# Substitutions in a nanobody directed against a phosphoesterase

A glutamine sits in the middle of the binding site on this phosphoesterase, on a helix that presents small alanines to one side of it and a pair of arginines to the other. A neighbouring loop and a proline-rich tail extend the surface. The binder is a nanobody (VHH) of 119 residues.

Target sequence, possibly one domain of the protein: MIVAGEWWERQRDASAAVPGLPAATVRAWTASGRVRSVRVGGAVWVSMPDVLAADAQSRRRRRPGRAAPPPGV

Starting nanobody: QVKLQESGGGLVQPGESLTLSCAVSVRGFSIPIMGWYRQAPGKQREMVASIFLSGYLDYLDSVKGRFTVSRDNTKNTVKLQMNSLKPEDTAIYYCNADLFARIRIEDYWGQGTQVTVSS

Modelled complex:
């Protein structure tokens, strides 16, 4: 769902949009404030840009030996 | 056309301070995460500090209490205040930003800035 020009999903549905991301992880990120959230009606909604970024950073930290890109010109 | 421009590296003595700065040239994108990574010769690259658009802060354990990351979302600038520097902090420091475009995250990196703490 798009809210104010940004992609938001129900917290319980967010992990399904990201391969291999446990629902418990999305809940932990929401609780810690890492991922923005709002309550609308009876449901918690999370920012999907935040979820995707947190997941991408987590994957980078788990993959040892990945070097920084070469310096540009 | 995303560019990251780092500044503030140099050679310092143990116990001294440095401030690294990085401006991200981008329009029309959100930047969920900005931060700093470092790599010393012969070592793997490691995350030093990240600051989320939400305000969440994540630090490498060995720099907690000494380093502070901050961001200015109007200027899309991220800074790293490094206090009480030690020789083991010697590394190339890379600015990093995760941009959200359409439906995916794209990570961007600066060229790196050398920080050397004399022993």
């Amino acid at each position: 769902m798009i809210v104010a020009g940004e992609w938001w999903e129900r917290q319980r549905d967010a992990s399904a949009a990201v391969p291999g991301l446990p629902a418990a992880t999305v809940r932990a990120w929401t609780a810690s404030g890492r991922v923005r959230s709002v309550r609308v009606g009876g449901a918690v909604w999370v920012s999907m840009p935040d979820v995707l970024a947190a997941d991408a950073q987590s994957r980078r930290r788990r993959r040892p030996g990945r070097a920084a890109p070469p310096p540009g010109v | 056309q995303v560019k990251l421009q780092e500044s503030g590296g140099g050679l310092v003595q143990p116990g001294e301070s440095l401030t690294l700065s990085c401006a991200v040239s981008v329009r029309g994108f959100s930047i969920p995460i900005m931060g700093w990574y470092r790599q010393a010769p012969g070592k793997q690259r490691e995350m030093v500090a990240s600051i989320f658009l939400s305000g969440y802060l994540d630090y490498l354990d060995s720099v907690k209490g000494r380093f502070t990351v901050s961001r200015d979302n109007t200027k899309n600038t991220v800074k790293l205040q490094m206090n009480s520097l030690k020789p083991e902090d010697t590394a190339i420091y890379y600015c990093n930003a995760d941009l959200f475009a359409r439906i995916r995250i794209e990570d961007y990196w600066g060229q790196g800035t050398q920080v050397t703490v004399s022993s």

All structures and binding outcomes here are computed predictions, with no measurements behind them. Numbering runs sequentially along each chain and follows no antibody scheme. Each variant is made from, and compared with, the best design so far, called the parent sequence.

In the starting model the glutamine, target Q57, forms a hydrogen bond with binder S50. Target R60 and R61 form salt bridges with binder D98 and D58, respectively. CDR1 and CDR3 cover the nonpolar target residues W7, P49, L52 and A53, CDR2 lies along the target loop around R34, and framework residues meet the tail.

(1) For D58->S, in CDR2, the computation gives weaker binding to the target. The parent's aspartate pairs with target R61, whereas serine is shorter and uncharged. Loss of that salt bridge is the likely cause, although the variant cannot be placed reliably on the target and its contacts are unknown. The parent sequence is kept.

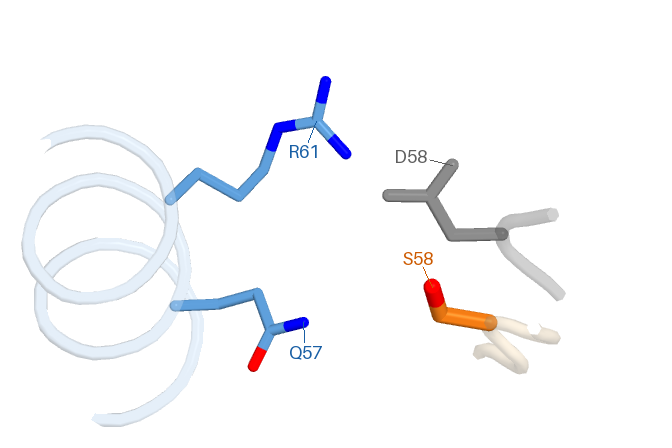
Binder D58->S beside target Q57 and R61, with the old side chain in gray, the new one in orange and target residues in blue. Here and below, any dashes link polar atoms that lie close in one sampled model; the text goes by what most predictions agree on, which may be fewer bonds.

(2) The substitutions are Y56->I in CDR2 and D98->G in CDR3, and predicted binding is greatly weakened relative to the parent sequence. Binder Y56 lies against target S32 and R34 and hydrogen-bonds to the latter, while binder D98 pairs with target R60. The variant yields no dependable complex. Removing the aromatic ring, leaving position 98 without a side chain, or both could be responsible, and neither substitution is retained.

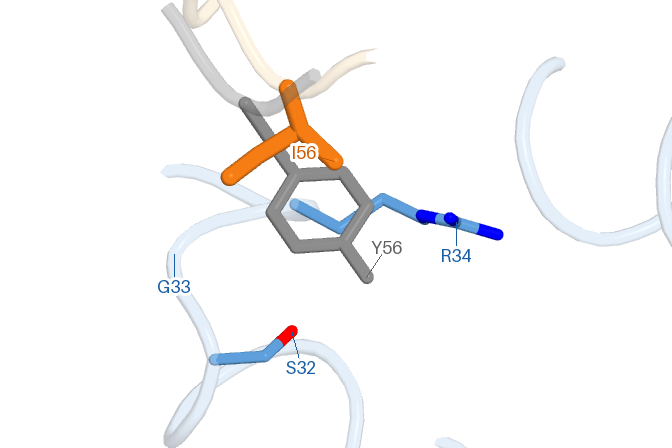
Binder Y56->I with target S32, G33 and R34.

(3) As for D98->L alone, the nanobody ends up binding better in the prediction. Leucine gives up the salt bridge and only grazes target A53, Q57 and R60. However, target R60 acquires three other binder partners: Y37 rests against it, N96 forms a hydrogen bond and D107 supplies a new salt bridge. Binder Q44 loses contact with target P64. The gain plausibly comes from this rearrangement around the arginine more than from the leucine's own light contacts. The variant becomes the parent sequence.

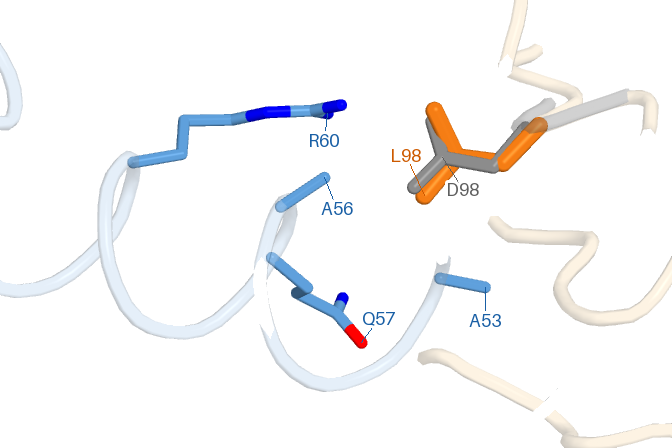
Binder D98->L with target A53, A56, Q57 and R60.

(4) Of the parent sequence and the S50->A variant, the better predicted binder is the parent, by a wide margin. This CDR2 substitution removes only the hydroxyl that hydrogen-bonds to target Q57, yet the model no longer settles on a binding mode. So large a response to so small a change suggests that the bond helps to position the nanobody. S50 stays.

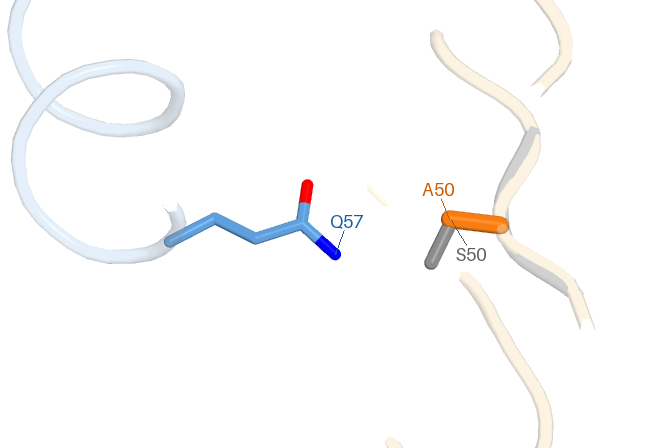
Binder S50->A, overlaid on the parent's pose, with target Q57.

(5) On modelling, S50->Y appears to hurt binding severely. Tyrosine has a hydroxyl, but carries it at the far end of a large ring, well beyond the point from which serine reaches target Q57. No reliable complex is obtained, so crowding and loss of the hydrogen bond remain inferences. The substitution is discarded.

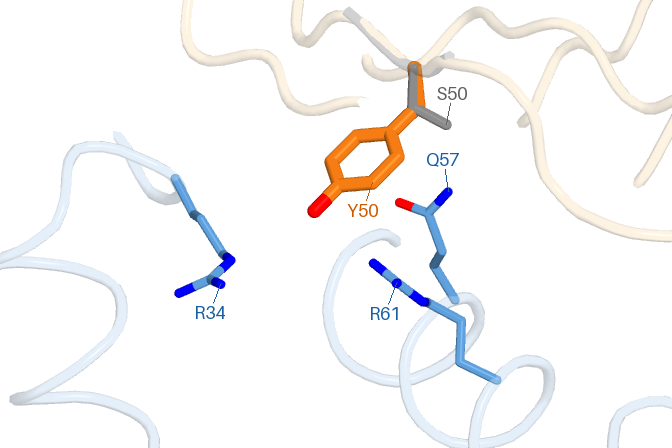
Binder S50->Y, overlaid on the parent's pose, with target R34, Q57 and R61.

(6) Computed binding for D58->L is much weaker than for the parent sequence. Leucine resembles aspartate in its branching but offers no charge to target R61, and the variant has no well-defined placement. Taken with variant 1, this suggests that neither a small polar group nor nonpolar bulk can stand in for the carboxylate. D58 is retained.

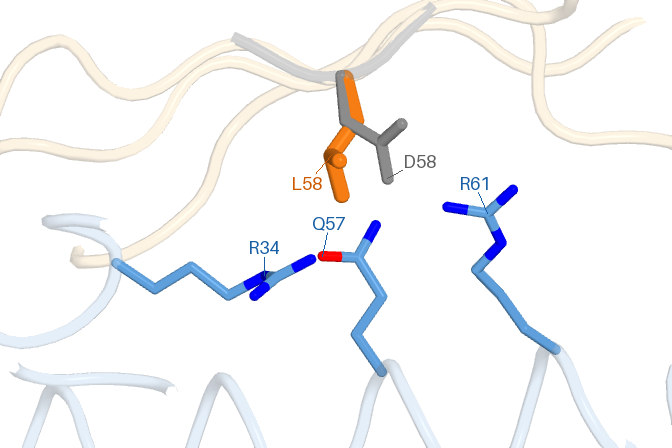
Binder D58->L, overlaid on the parent's pose, with target R34, Q57 and R61.

(7) The substitution is S50->H, and the prediction is of binding far below that of the parent sequence. Histidine can donate and accept hydrogen bonds, but its ring probably cannot fit where serine meets target Q57. The model gives no trustworthy geometry against which to check this. The parent sequence is unchanged.

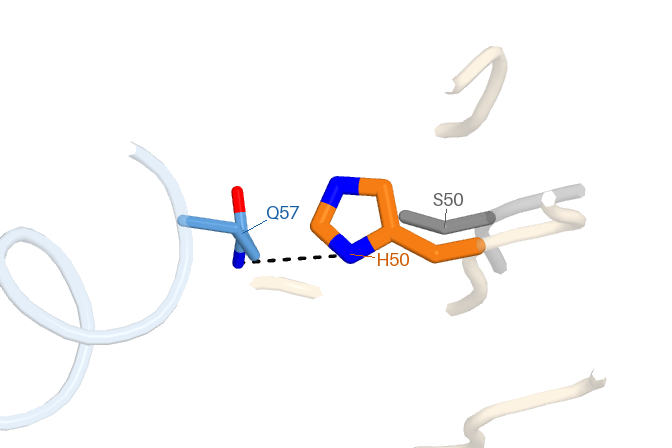
Binder S50->H with target Q57.

(8) With F52->G and D58->E together in CDR2, the nanobody is predicted to bind worse. Glycine loses the contact that the phenyl ring makes with target R34, while glutamate keeps the salt bridge to target R61 and adds one to R34. Binder S54 loses its hydrogen bond to the R34 backbone. At the target's tail, binder Q44 gains a hydrogen bond to the G65 backbone and binder W109 a contact with P71. The missing ring may outweigh these gains, but the two substitutions are not tested separately. Both are dropped.

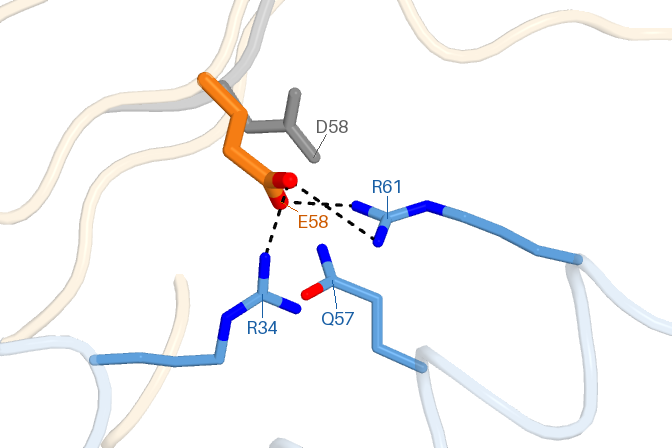
Binder D58->E with target R34, Q57 and R61.

(9) Between the parent sequence and a variant carrying F52->W in CDR2 and I105->L in CDR3, the better computed binder is the parent. Tryptophan extends from target R34 to A54 and Q57, and leucine covers target L52 and A53 as isoleucine does. Binder R45, S54 and D107 also gain contacts. Against this, binder S50 loses its hydrogen bond to target Q57, and binder P32 and Y37 part from target P49 and R60, respectively. The added contacts seem to come at the expense of more useful ones, and neither substitution is kept.

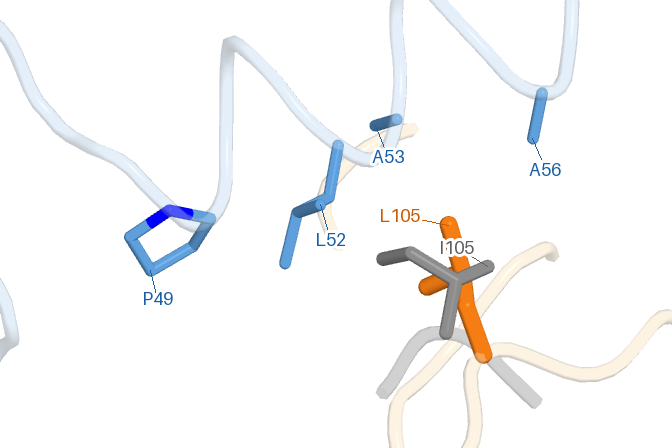
Binder I105->L with target P49, L52, A53 and A56.

(10) In the model, I33->T in CDR1 seems to hurt binding. Isoleucine sits against target A53 and Q57, which the smaller, more polar threonine scarcely reaches. New contacts of binder F52 with target Q57 and of binder Y56 with target S32 apparently do not make up for the thinner nonpolar cover on the helix. I33 stays.

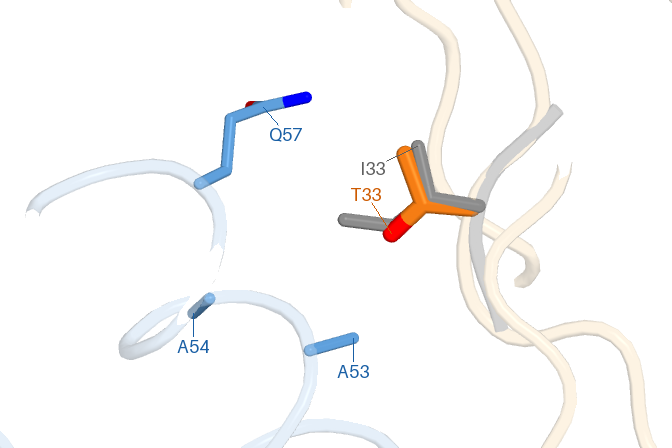
Binder I33->T with target A53, A54 and Q57.

(11) For L53->I, in CDR2, the computation gives tighter binding to the target. Both isomers rest against target R36, and no contact is gained or lost elsewhere, so the contacts do not explain the improvement. Branching closer to the backbone may steady the loop. The substitution joins D98->L in the parent sequence.

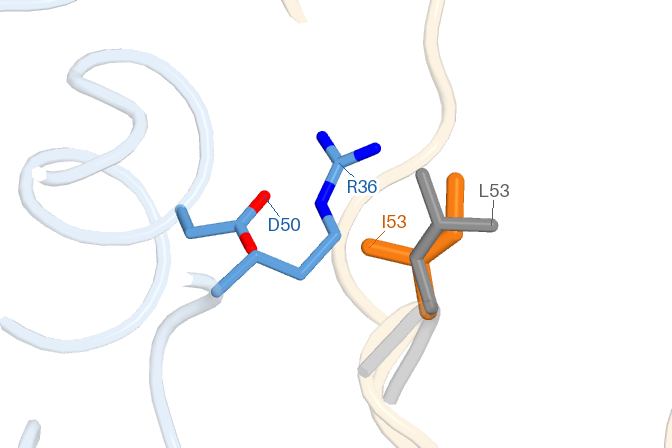
Binder L53->I with target R36 and D50.

(12) The substitutions are I53->Q in CDR2 and D107->R in CDR3, and modelled binding is sharply weakened relative to the parent sequence. The first puts a polar amide in place of the hydrocarbon lying on target R36. The second replaces the acidic partner of target R60 with a like charge. Repulsion is a plausible cause, but the variant has no reliable bound structure and the share of each substitution is unknown. Neither is carried forward.

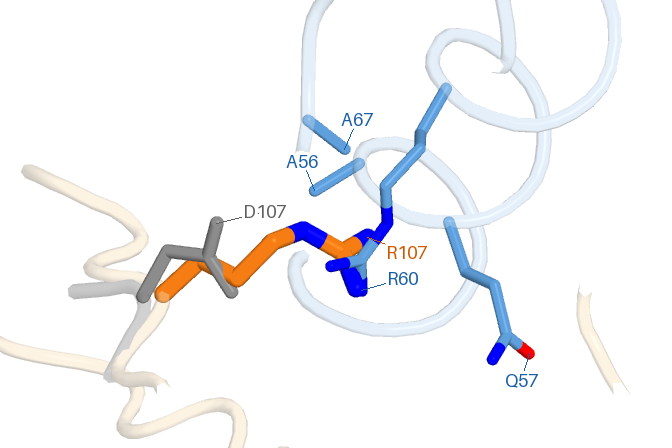
Binder D107->R, overlaid on the parent's pose, with target A56, Q57, R60 and A67.

(13) As for Y56->F, the nanobody is expected to bind about as well as before. Phenylalanine still lies along target G33 and R34 but cannot form the hydrogen bond to R34, and binder R45 picks up a contact with target P71. The hydroxyl therefore appears dispensable while the ring remains. The parent sequence keeps Y56.

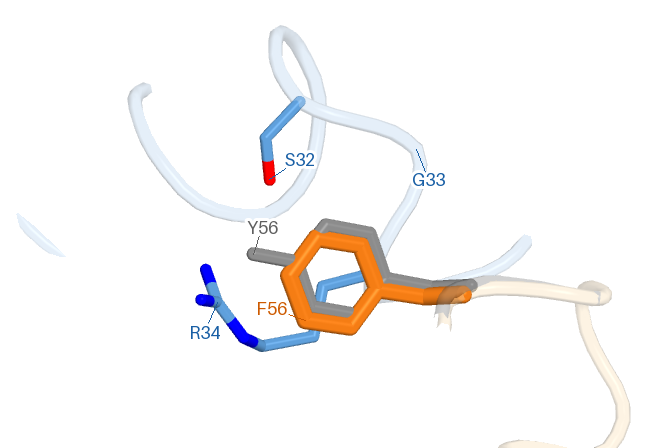
Binder Y56->F with target S32, G33 and R34.

(14) Of the parent sequence and the variant with I105->L alone, neither is clearly the better predicted binder. Either side chain covers target L52 and A53, although binder Y56 loses touch with target G33 in the variant. This tolerance points to F52->W as the likelier liability in variant 9, with the caveat that the parent now differs at position 53. I105 is retained.

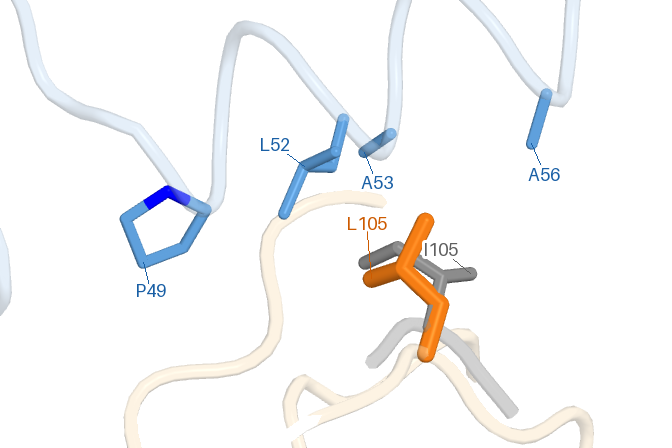
Binder I105->L with target P49, L52, A53 and A56.

(15) On modelling, I53->R appears to hurt binding. Arginine keeps the contact with target R36, forms salt bridges with target E6 and D50, and hydrogen-bonds to target S47. It also brings its positive charge close to that of R36, and binder Y56 loses its contact with target G33. Repulsion and the cost of stripping water from charged groups may exceed what the new bonds return. The parent sequence stands.

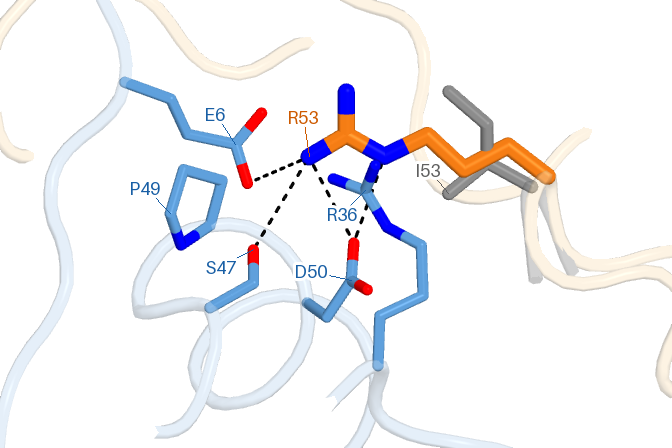
Binder I53->R with target E6, R36, S47, P49 and D50.

(16) Computed binding for P32->Y, in CDR1, is far weaker than for the parent sequence. The compact proline fits against target P49 and A53 and restricts the backbone of its own loop. Tyrosine probably disturbs both the fit and the loop's shape, though the variant's placement is too uncertain to show this. P32 is kept.

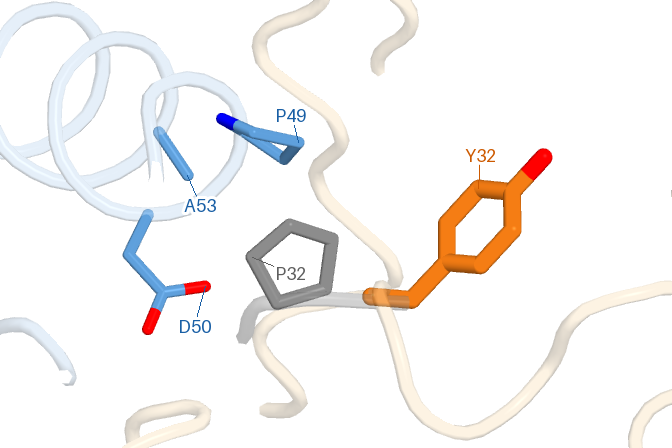
Binder P32->Y, overlaid on the parent's pose, with target P49, D50 and A53.

(17) The substitution is Y56->V, and predicted binding is weakened relative to the parent sequence. Valine still touches target G33 and R34, and binder D58 gains a salt bridge to R34. However, the tyrosine's hydrogen bond is gone, as is the one from binder S54 to the target R34 backbone. Since phenylalanine is tolerated, the ring is probably what matters, perhaps by holding CDR2 in register with the target loop. The substitution is dropped.

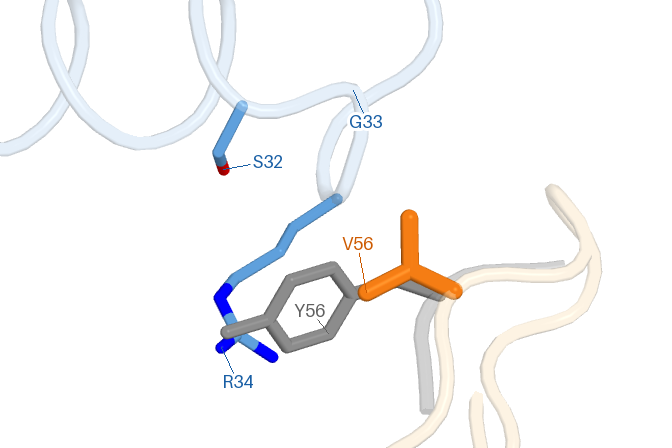
Binder Y56->V with target S32, G33 and R34.

(18) With I33->R, the nanobody ends up binding much worse in the prediction. The parent's isoleucine covers target A53 and Q57, and arginine would bring a long, positively charged side chain to this spot, not far from target R60. Both size and charge may be at fault, but no credible complex is available to distinguish them. I33 remains.

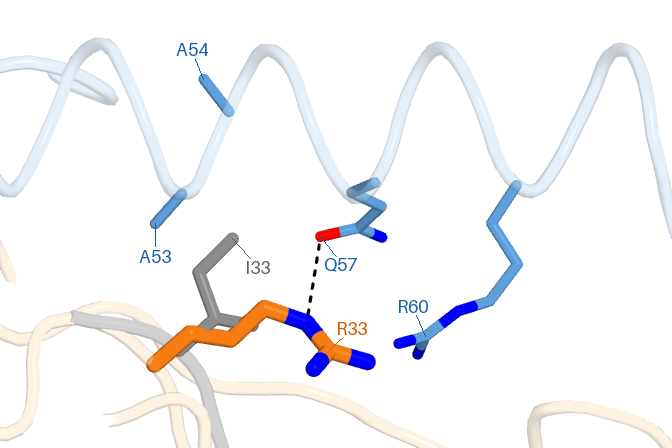
Binder I33->R with target A53, A54, Q57 and R60.

(19) Between the parent sequence and a variant carrying F52->Y in CDR2 and L99->I in CDR3, the better computed binder is the variant. Tyrosine lies against target R34 and A54 just as phenylalanine does, and binder residue 99 makes no consistent contact with the target in either form. The contacts leave the gain unexplained, and it cannot be assigned to either substitution alone. Both are carried forward.

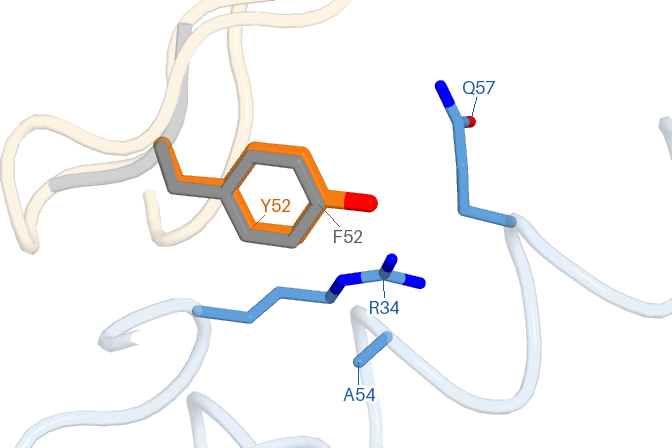
Binder F52->Y with target R34, A54 and Q57.

Variant 19 is the best design overall. It differs from the starting nanobody by F52->Y, L53->I, D98->L and L99->I, is predicted to bind far better, and has a confidently modelled interface.

Final sequence: QVKLQESGGGLVQPGESLTLSCAVSVRGFSIPIMGWYRQAPGKQREMVASIYISGYLDYLDSVKGRFTVSRDNTKNTVKLQMNSLKPEDTAIYYCNALIFARIRIEDYWGQGTQVTVSS

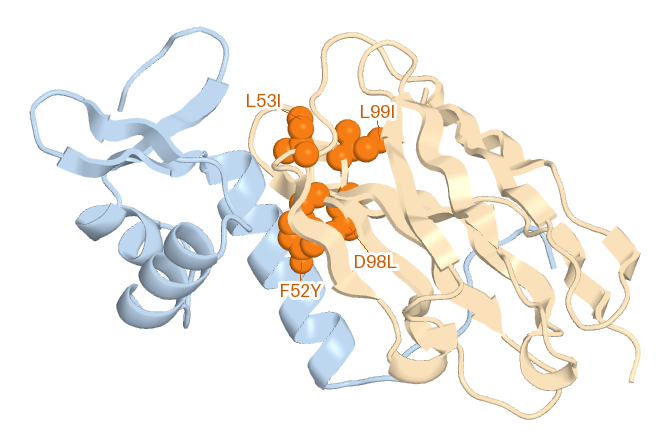
The whole final complex, with the target in pale blue, the binder in pale orange and the side chains that differ from the start as orange spheres.

The predictions favor a binder that meets the polar residues of the target helix with closely matched partners: serine at 50 for target Q57, an acid at 58 for target R61, and leucine at 98 with Y37, N96 and D107 gathered around target R60. The nonpolar patch formed by target W7, P49, L52 and A53 is covered by binder P32, I33 and F100 (the last never varied), together with either isoleucine or leucine at 105. Along the target loop, the models favor single aromatic rings at binder positions 52 and 56 against target R34, and isoleucine at 53 against target R36, while binder S54 hydrogen-bonds to the loop's backbone.

The predictions disfavor removing the hydroxyl or adding a ring at binder position 50, neutralizing 58, placing tyrosine at 32, and shrinking 33 or 56. Glycine and tryptophan at 52 are also suspect, though each is seen only alongside a second substitution. On this arginine-rich surface, every variant that adds an arginine to the binder is predicted to bind worse, even when it forms new salt bridges.